Scientist: The target is a bacterial DUF1499 domain-containing protein, possibly just one domain of it: MFNFTGERPSNLGVTDGKLAACPGTPNCVNSQSDNTQSKIEPLPAKSIAEIKQVVESMDRTTIIEETDNYLYAEFKSKLMGYVDDVEFYLDPGAGVVQVRSASRLGKSDLGVNRKRVEEIRSKLQ

The starting design is a 73-residue minibinder: SRARRLLREFQRIQQAARQAVRDGDVPVDDYAYSAEMLEDQARNPAYGRELRRFDRRLARSLRRILREHERNQ

Backbone model:
């Protein structure tokens, strides 16, 4: 099969209060990361329903999984259909929404994953 | 065959890009992202030479479209 979608990662979700670590490439951001390249500020403590509403207002999104404290969505690029995986975890201990946004393929994303999270932050206000 | 599938995808993507140029609606950020991803794949020797050639050819085409679009702004 010739496609640019890539494979949906098998390691996503929340394990011991944490989203999956970034693999060290610049095409991944994670609010729980210690690495300055991948670190991003968490989102304000909004309900998963509020975050879902924002995500659904954005182009080419698909909700994959939703619970009371977790949301996983795929964002698909227009021309080639590259998929970025975006996760949100309403963290009771930290009082914030933790966020991870990562591309499945490649290494460089020209800041797309970080820009996406900042766009979501702007729309949550 | 793999070669034929790559050629069909190249033609489909080229047609979409040509249409966007004709319509005056080039999705600049998406094309730039696509070119970057294609160039990353083209530099990765884990992929076969035929696929990497396709990546380079398509990336060059997208970069040309982006340059022409920028000139017309």
């Amino acid at each position: 099969m010739f496609n640019f979608t890539g494979e949906r990662p098998s390691n996503l979700g929340v394990t011991d209060g944490k989203l999956a670590a970034c693999p060290g490439t610049p095409n991944c951001v994670n609010s729980q990361s210690d690495n300055t390249q991948s670190k991003i500020e968490p989102l304000p403590a909004k309900s998963i329903a509020e975050i879902k509403q924002v995500v659904e207002s954005m182009d080419r999104t698909t909700i994959i999984e939703e619970t009371d404290n977790y949301l996983y969505a795929e964002f698909k690029s227009k021309l080639m259909g590259y998929v970025d995986d975006v996760e949100f975890y309403l963290d009771p201990g930290a009082g914030v929404v933790q966020v991870r946004s990562a591309s499945r393929l490649g290494k460089s994303d020209l800041g797309v994953n970080r820009k996406r999270v900042e766009e979501i932050r702007s729309k949550l206000q | 065959s793999r070669a034929r599938r790559l050629l069909r995808e190249f033609q489909r993507i080229q047609q979409a890009a040509r249409q966007a140029v004709r319509d005056g609606d080039v999705p600049v950020d998406d094309y730039a992202y696509s070119a970057e991803m294609l160039e990353d794949q083209a530099r990765n020797p884990a992929y076969g030479r035929e696929l990497r050639r396709f990546d380079r050819r398509l990336a060059r085409s997208l970069r040309r479209i982006l340059r022409e679009h920028e000139r017309n702004q």

Where do they meet?

Colleague: All structures and binding effects here come from computation, not measurement. The binder's second helix lies across target loops spanning Lys78 to Met80 and Leu105 to Leu110, and neighbouring strand residues such as Tyr82. Its first and third helices add packing against target Phe2, Leu79 and Met80. The starting design is our reference until a variant beats it.

Scientist: Does D40T make this a better or a worse binder?

Colleague: A far worse one, by prediction. Binder Asp40, in helix 2, hydrogen-bonds to the backbone of target Lys107 and Ser108, whereas threonine only grazes target Gly106. Binder Tyr33 also loses some packing. A carboxylate probably suits the backbone NH groups of this loop.

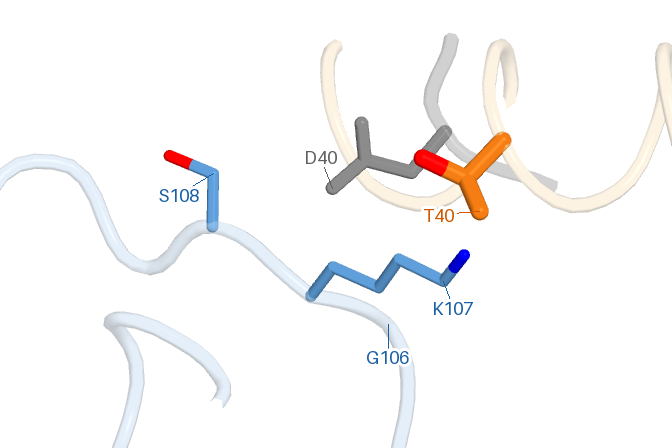
D40T, with the old side chain gray, the new one orange, and target Gly106, Lys107 and Ser108 blue. Dashes in these pictures mark polar contacts in a single prediction; the text counts only contacts that most of the models share.

Scientist: Relative to the reference, would F54V raise or lower binding?

Colleague: It is expected to lower it. Binder Phe54, in helix 3, rests against target Phe2, and so does valine. The smaller side chain may cover less surface, but the contacts give no clear explanation.

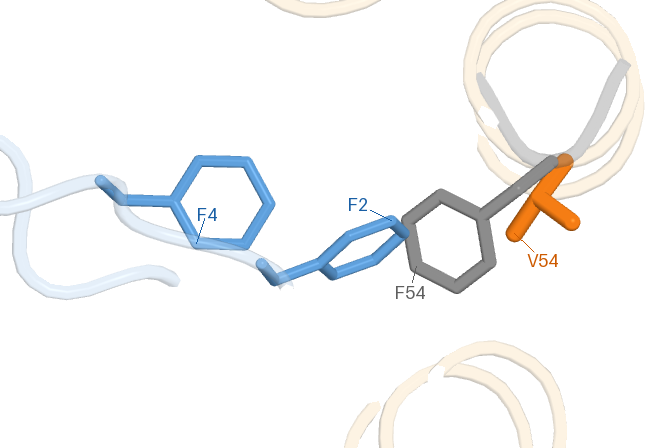
F54V beside target Phe2 and Phe4.

Scientist: Does S34T make it bind better?

Colleague: No, it is predicted to bind worse. Binder Ser34, in helix 2, lightly brushes target Leu79, Met80 and Tyr82. Threonine presses against the first two, while binder Tyr33 loses its packing with target Tyr82. The added methyl may crowd a tight spot.

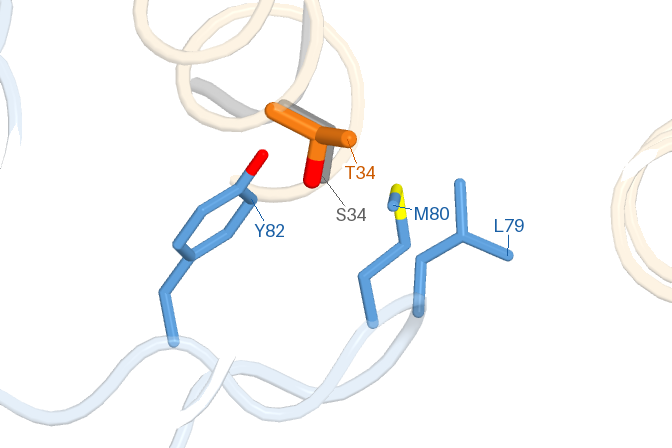
S34T with target Leu79, Met80 and Tyr82.

Scientist: Is the Y33R variant likely to gain or lose affinity?

Colleague: It is predicted to lose affinity. Binder Tyr33, in helix 2, lies against target Ser77, Tyr82, Asp109 and Val112 and hydrogen-bonds to target Asp84 and Ser103. Arginine keeps most of this and forms a salt bridge with Asp84, but brings its positive charge near target Arg116. That repulsion, or the missing ring, may outweigh the bridge.

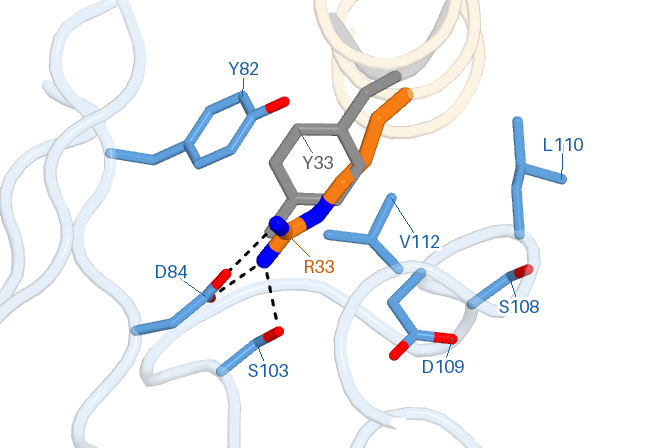
Y33R among target residues including Tyr82, Asp84, Ser103, Asp109 and Val112.

Scientist: E36H: good idea or bad idea for binding?

Colleague: Good idea; computed affinity rises. Binder Glu36, in helix 2, contacts target Ser108 and Leu110 and hydrogen-bonds to the serine. Histidine does the same and adds a hydrogen bond to the Ser108 backbone. Its ring may fit this loop better, even though binder Tyr33 gives up its hydrogen bonds and binder Met37 leaves target Gly106. This variant becomes the reference.

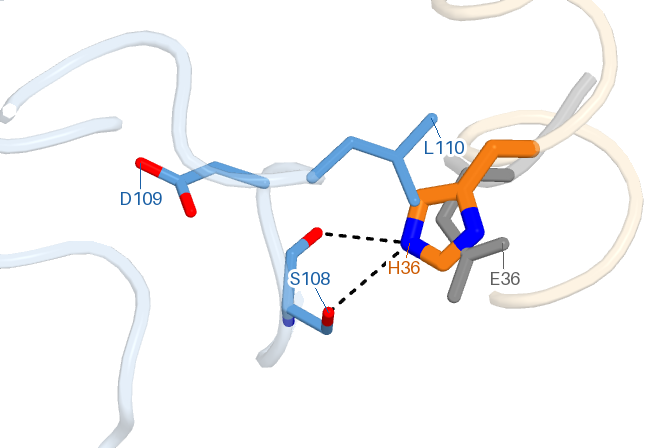
E36H beside target Ser108, Asp109 and Leu110.

Scientist: Would M37V give a better or a worse binder?

Colleague: A much worse one, as modelled. Binder Met37, in helix 2, sits against target Tyr82 and Leu105. Valine keeps both partners and binder Tyr33 regains its hydrogen bonds, but binder His36 loses its hold on target Ser108. A short, branched side chain may change how the helix settles.

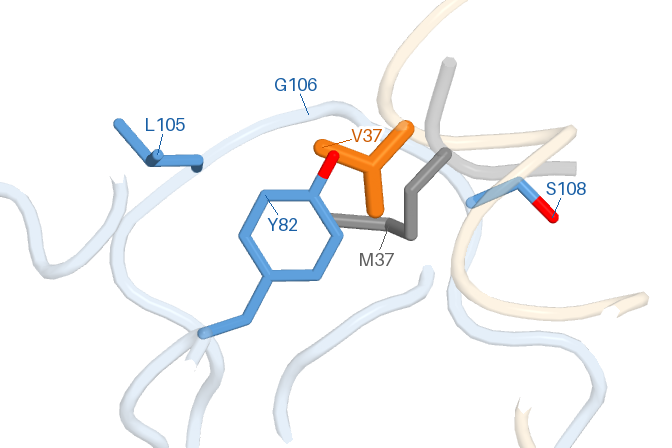
M37V with target Tyr82, Leu105, Gly106 and Ser108.

Scientist: Should V26L raise or lower binding?

Colleague: Lower it, the prediction says. Binder position 26 is in a loop, where neither valine nor leucine makes lasting contact with the target. Binder Arg5 newly touches target Met1, which doesn't explain the drop.

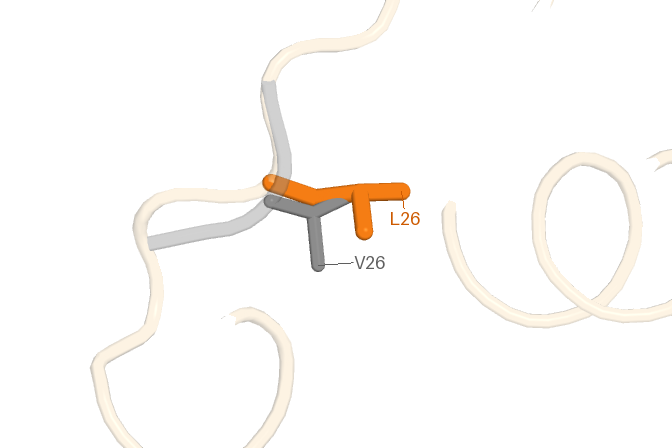
V26L, with no target residue near enough to draw.

Scientist: Does D40E improve binding?

Colleague: Yes, predicted binding goes up. In the current reference, binder Asp40 hydrogen-bonds only to the backbone of target Lys107. Glutamate bonds to the backbone of both Lys107 and Ser108 and lies along target Gly106 and Lys107. Its extra methylene seems to give the carboxylate a better reach. Glu40 joins His36 in the reference.

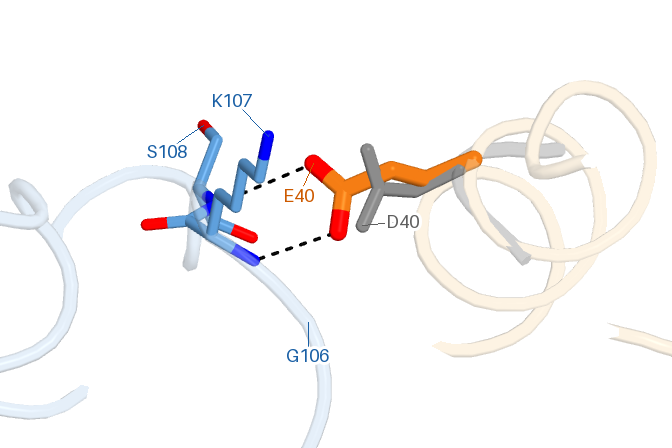
D40E beside target Gly106, Lys107 and Ser108.

Scientist: Is L7D likely to gain or lose affinity?

Colleague: It is expected to gain. Neither leucine nor aspartate at this position in binder helix 1 steadily touches the target, so the contacts leave the gain unexplained. An acid might help this arginine-rich helix, but that is speculation. The reference now carries Asp7, His36 and Glu40.

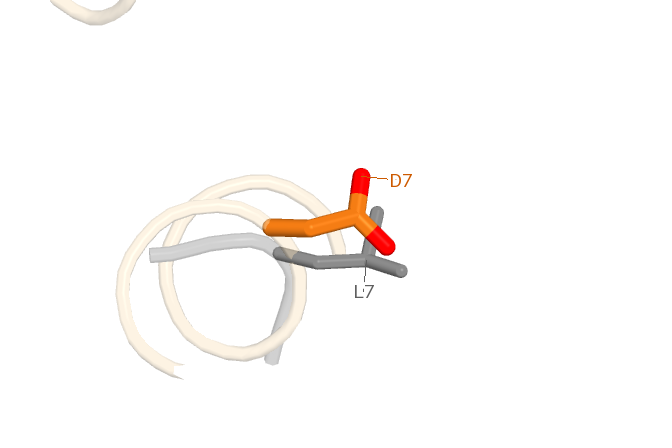
L7D, with no target residue close enough to appear.

Scientist: Is E40S good or bad for binding?

Colleague: Bad; modelled binding drops. Binder Glu40's packing and backbone hydrogen bonds along target Gly106 to Ser108 disappear, and serine finds no stable partner. It is probably too short to reach the loop.

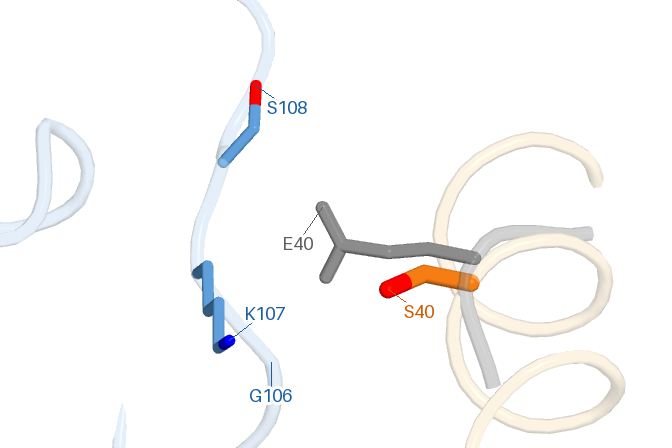
E40S with target Gly106, Lys107 and Ser108.

Scientist: Does F54R turn this into a better or a worse binder?

Colleague: Neither; predicted binding stays comparable. In this reference, binder Phe54 leans on target Phe4, while arginine makes no sustained contact. Binder Phe10 and Ile13 pick up target Phe4, and binder Gln41 meets target Phe2 as binder Leu6 leaves it, which may compensate. The reference keeps Phe54.

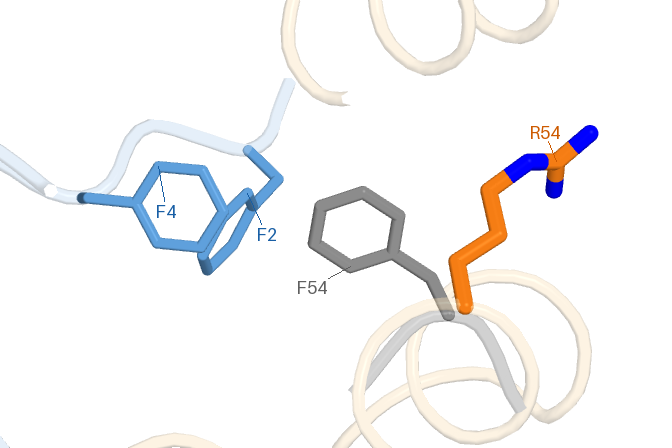
F54R with target Phe2 and Phe4.

Scientist: Would E40V raise or lower binding against the reference?

Colleague: It is predicted to lower it sharply. Valine only skims target Gly106 and Lys107, and its side chain cannot make binder Glu40's hydrogen bonds. Like threonine, it branches at the beta carbon, which helices disfavor. That may be why both bring larger drops than serine.

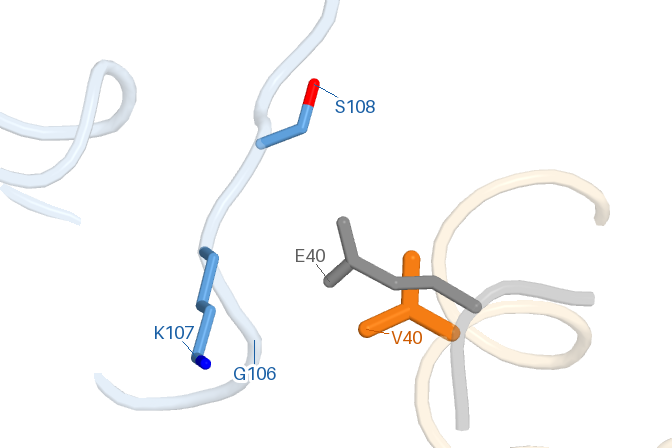
E40V beside target Gly106, Lys107 and Ser108.

Scientist: Does L38W make it bind better?

Colleague: No, computed binding is far worse. Binder Leu38, in helix 2, just reaches target Met80 and Tyr82. With tryptophan, the binder cannot be placed reliably on the target, so its contacts are unknown. The ring may simply be too bulky.

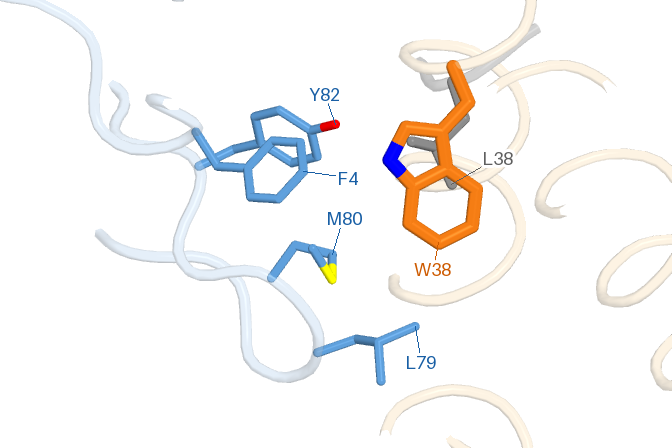
L38W with target Phe4, Leu79, Met80 and Tyr82.

Scientist: Is the F54L variant likely to gain or lose affinity?

Colleague: Likely neither; affinity is predicted to hold. Leucine gives up binder Phe54's contact with target Phe4, but again binder Phe10 meets Phe4 and binder Gln41 meets target Phe2. The ring seems dispensable in this reference, although valine was a setback in the starting design. Phe54 stays.

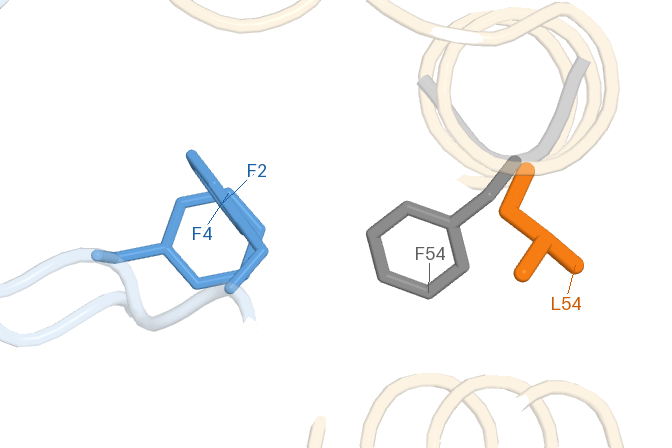
F54L near target Phe2 and Phe4.

Scientist: Y31F: good idea or bad idea?

Colleague: Bad idea; predicted binding falls steeply. Binder Tyr31, in helix 2, rests on target Leu79, as does phenylalanine. Contacts even appear elsewhere, including a salt bridge from binder Asp25 to target Lys78. The hydroxyl seems to matter, but the contacts don't show why.

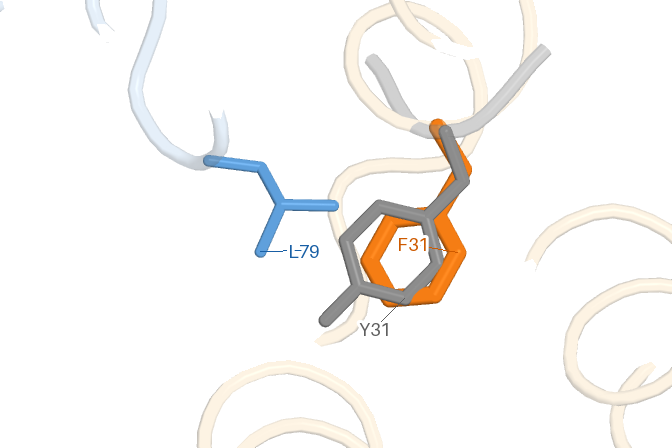
Y31F beside target Leu79.

Scientist: Does S34D make a better or a worse binder?

Colleague: A far worse one, by prediction. Where binder Ser34 makes only glancing contact, aspartate hydrogen-bonds to target Ser77 and the Met80 backbone and presses on Met80 and Tyr82. However, binder Asp30 loses its bond to the backbone of target Leu79, and binder Tyr33 comes off target Tyr82, as with threonine. Crowding probably hurts both variants, and burying a charge may add to the cost here.

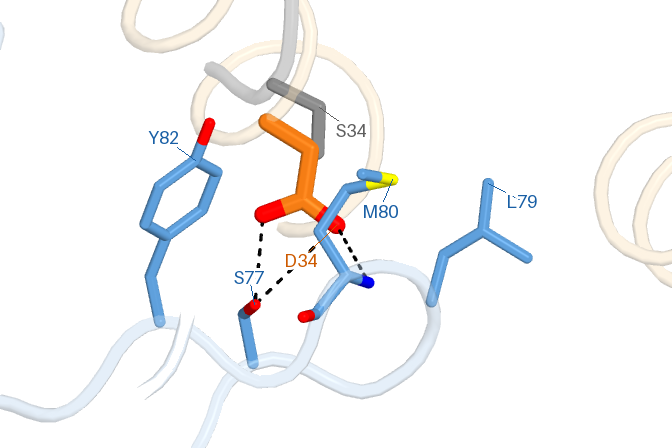
S34D among target Ser77, Leu79, Met80 and Tyr82.

Scientist: Would H36E raise or lower binding?

Colleague: It is expected to lower it. Restoring glutamate to the binder preserves packing with target Ser108 and Leu110 but loses histidine's hydrogen bonds to Ser108. That supports the idea that bonding to this serine underlies histidine's advantage.

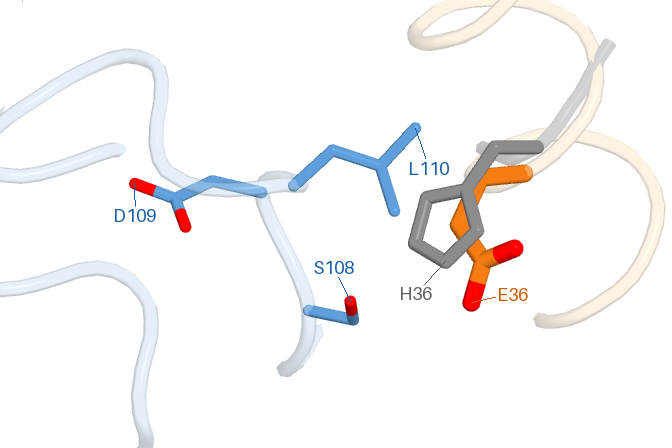
H36E with target Ser108, Asp109 and Leu110.

Scientist: Does M37F improve binding?

Colleague: No, modelled binding is much worse. Phenylalanine keeps binder Met37's contacts with target Tyr82 and Leu105 and adds Gly106, while more distant contacts shift, with binder Pro27 leaving target Lys78. Given valine's result too, this spot may need methionine's flexible, unbranched shape.

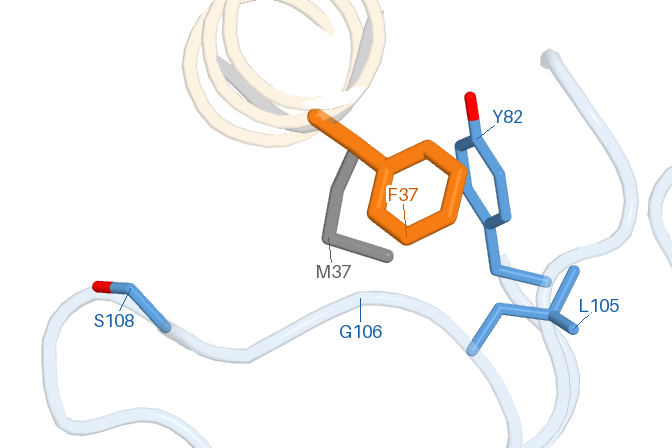
M37F beside target Tyr82, Leu105, Gly106 and Ser108.

Scientist: Is L58M likely to gain or lose affinity?

Colleague: It is predicted to lose affinity. Binder Leu58, in helix 3, nestles against target Met80, which methionine only grazes. Binder Phe54 gains contact with Met80, but apparently cannot make up for leucine's fit.

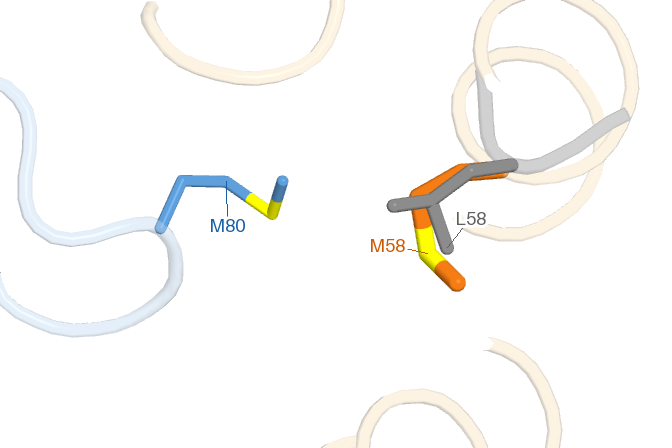
L58M beside target Met80.

Scientist: Which design comes out best overall?

Colleague: The one with the mutations L7D, E36H and D40E. It is predicted to bind far better than the start, with a confidently modelled interface: SRARRLDREFQRIQQAARQAVRDGDVPVDDYAYSAHMLEEQARNPAYGRELRRFDRRLARSLRRILREHERNQ

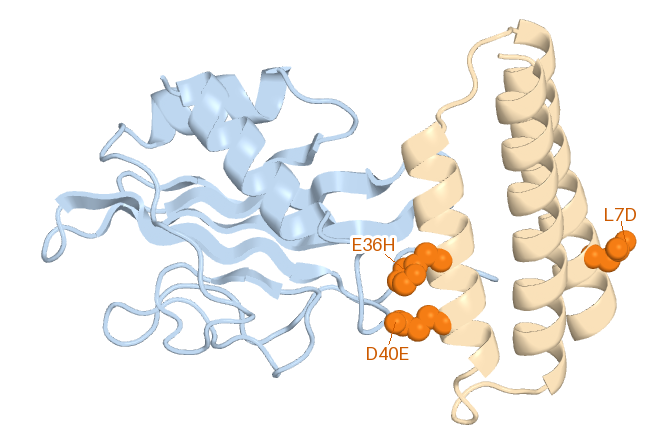
The final complex, with the target pale blue, the binder pale orange, and side chains that differ from the start as orange spheres.

Scientist: So what does this target want from a binder?

Colleague: The predictions favor a helix that hydrogen-bonds to the target's loops and packs against the residues between them. On the binder, that means histidine at 36 for target Ser108, and a carboxylate at 40, preferably glutamate, for the backbone of target Lys107 and Ser108. Binder Asp30 similarly bonds to the backbone of target Lys78 and Leu79, though no variant tests it.

For packing, they favor binder Tyr33 and a flexible Met37 against target Tyr82, binder Tyr31 with its hydroxyl at target Leu79, and binder Leu58 at target Met80. Binder position 34 does best as a small serine, while 54 tolerates arginine or leucine in the improved design. Away from the interface, binder Asp7 and Val26 are preferred for unclear reasons.

They disfavor short neutral side chains at binder position 40, valine or phenylalanine at 37, added bulk or negative charge at 34, arginine at 33, tryptophan at 38 and, at least in the starting design, valine at 54. Extra contacts alone are a poor guide, since several variants gain them while predicted binding falls.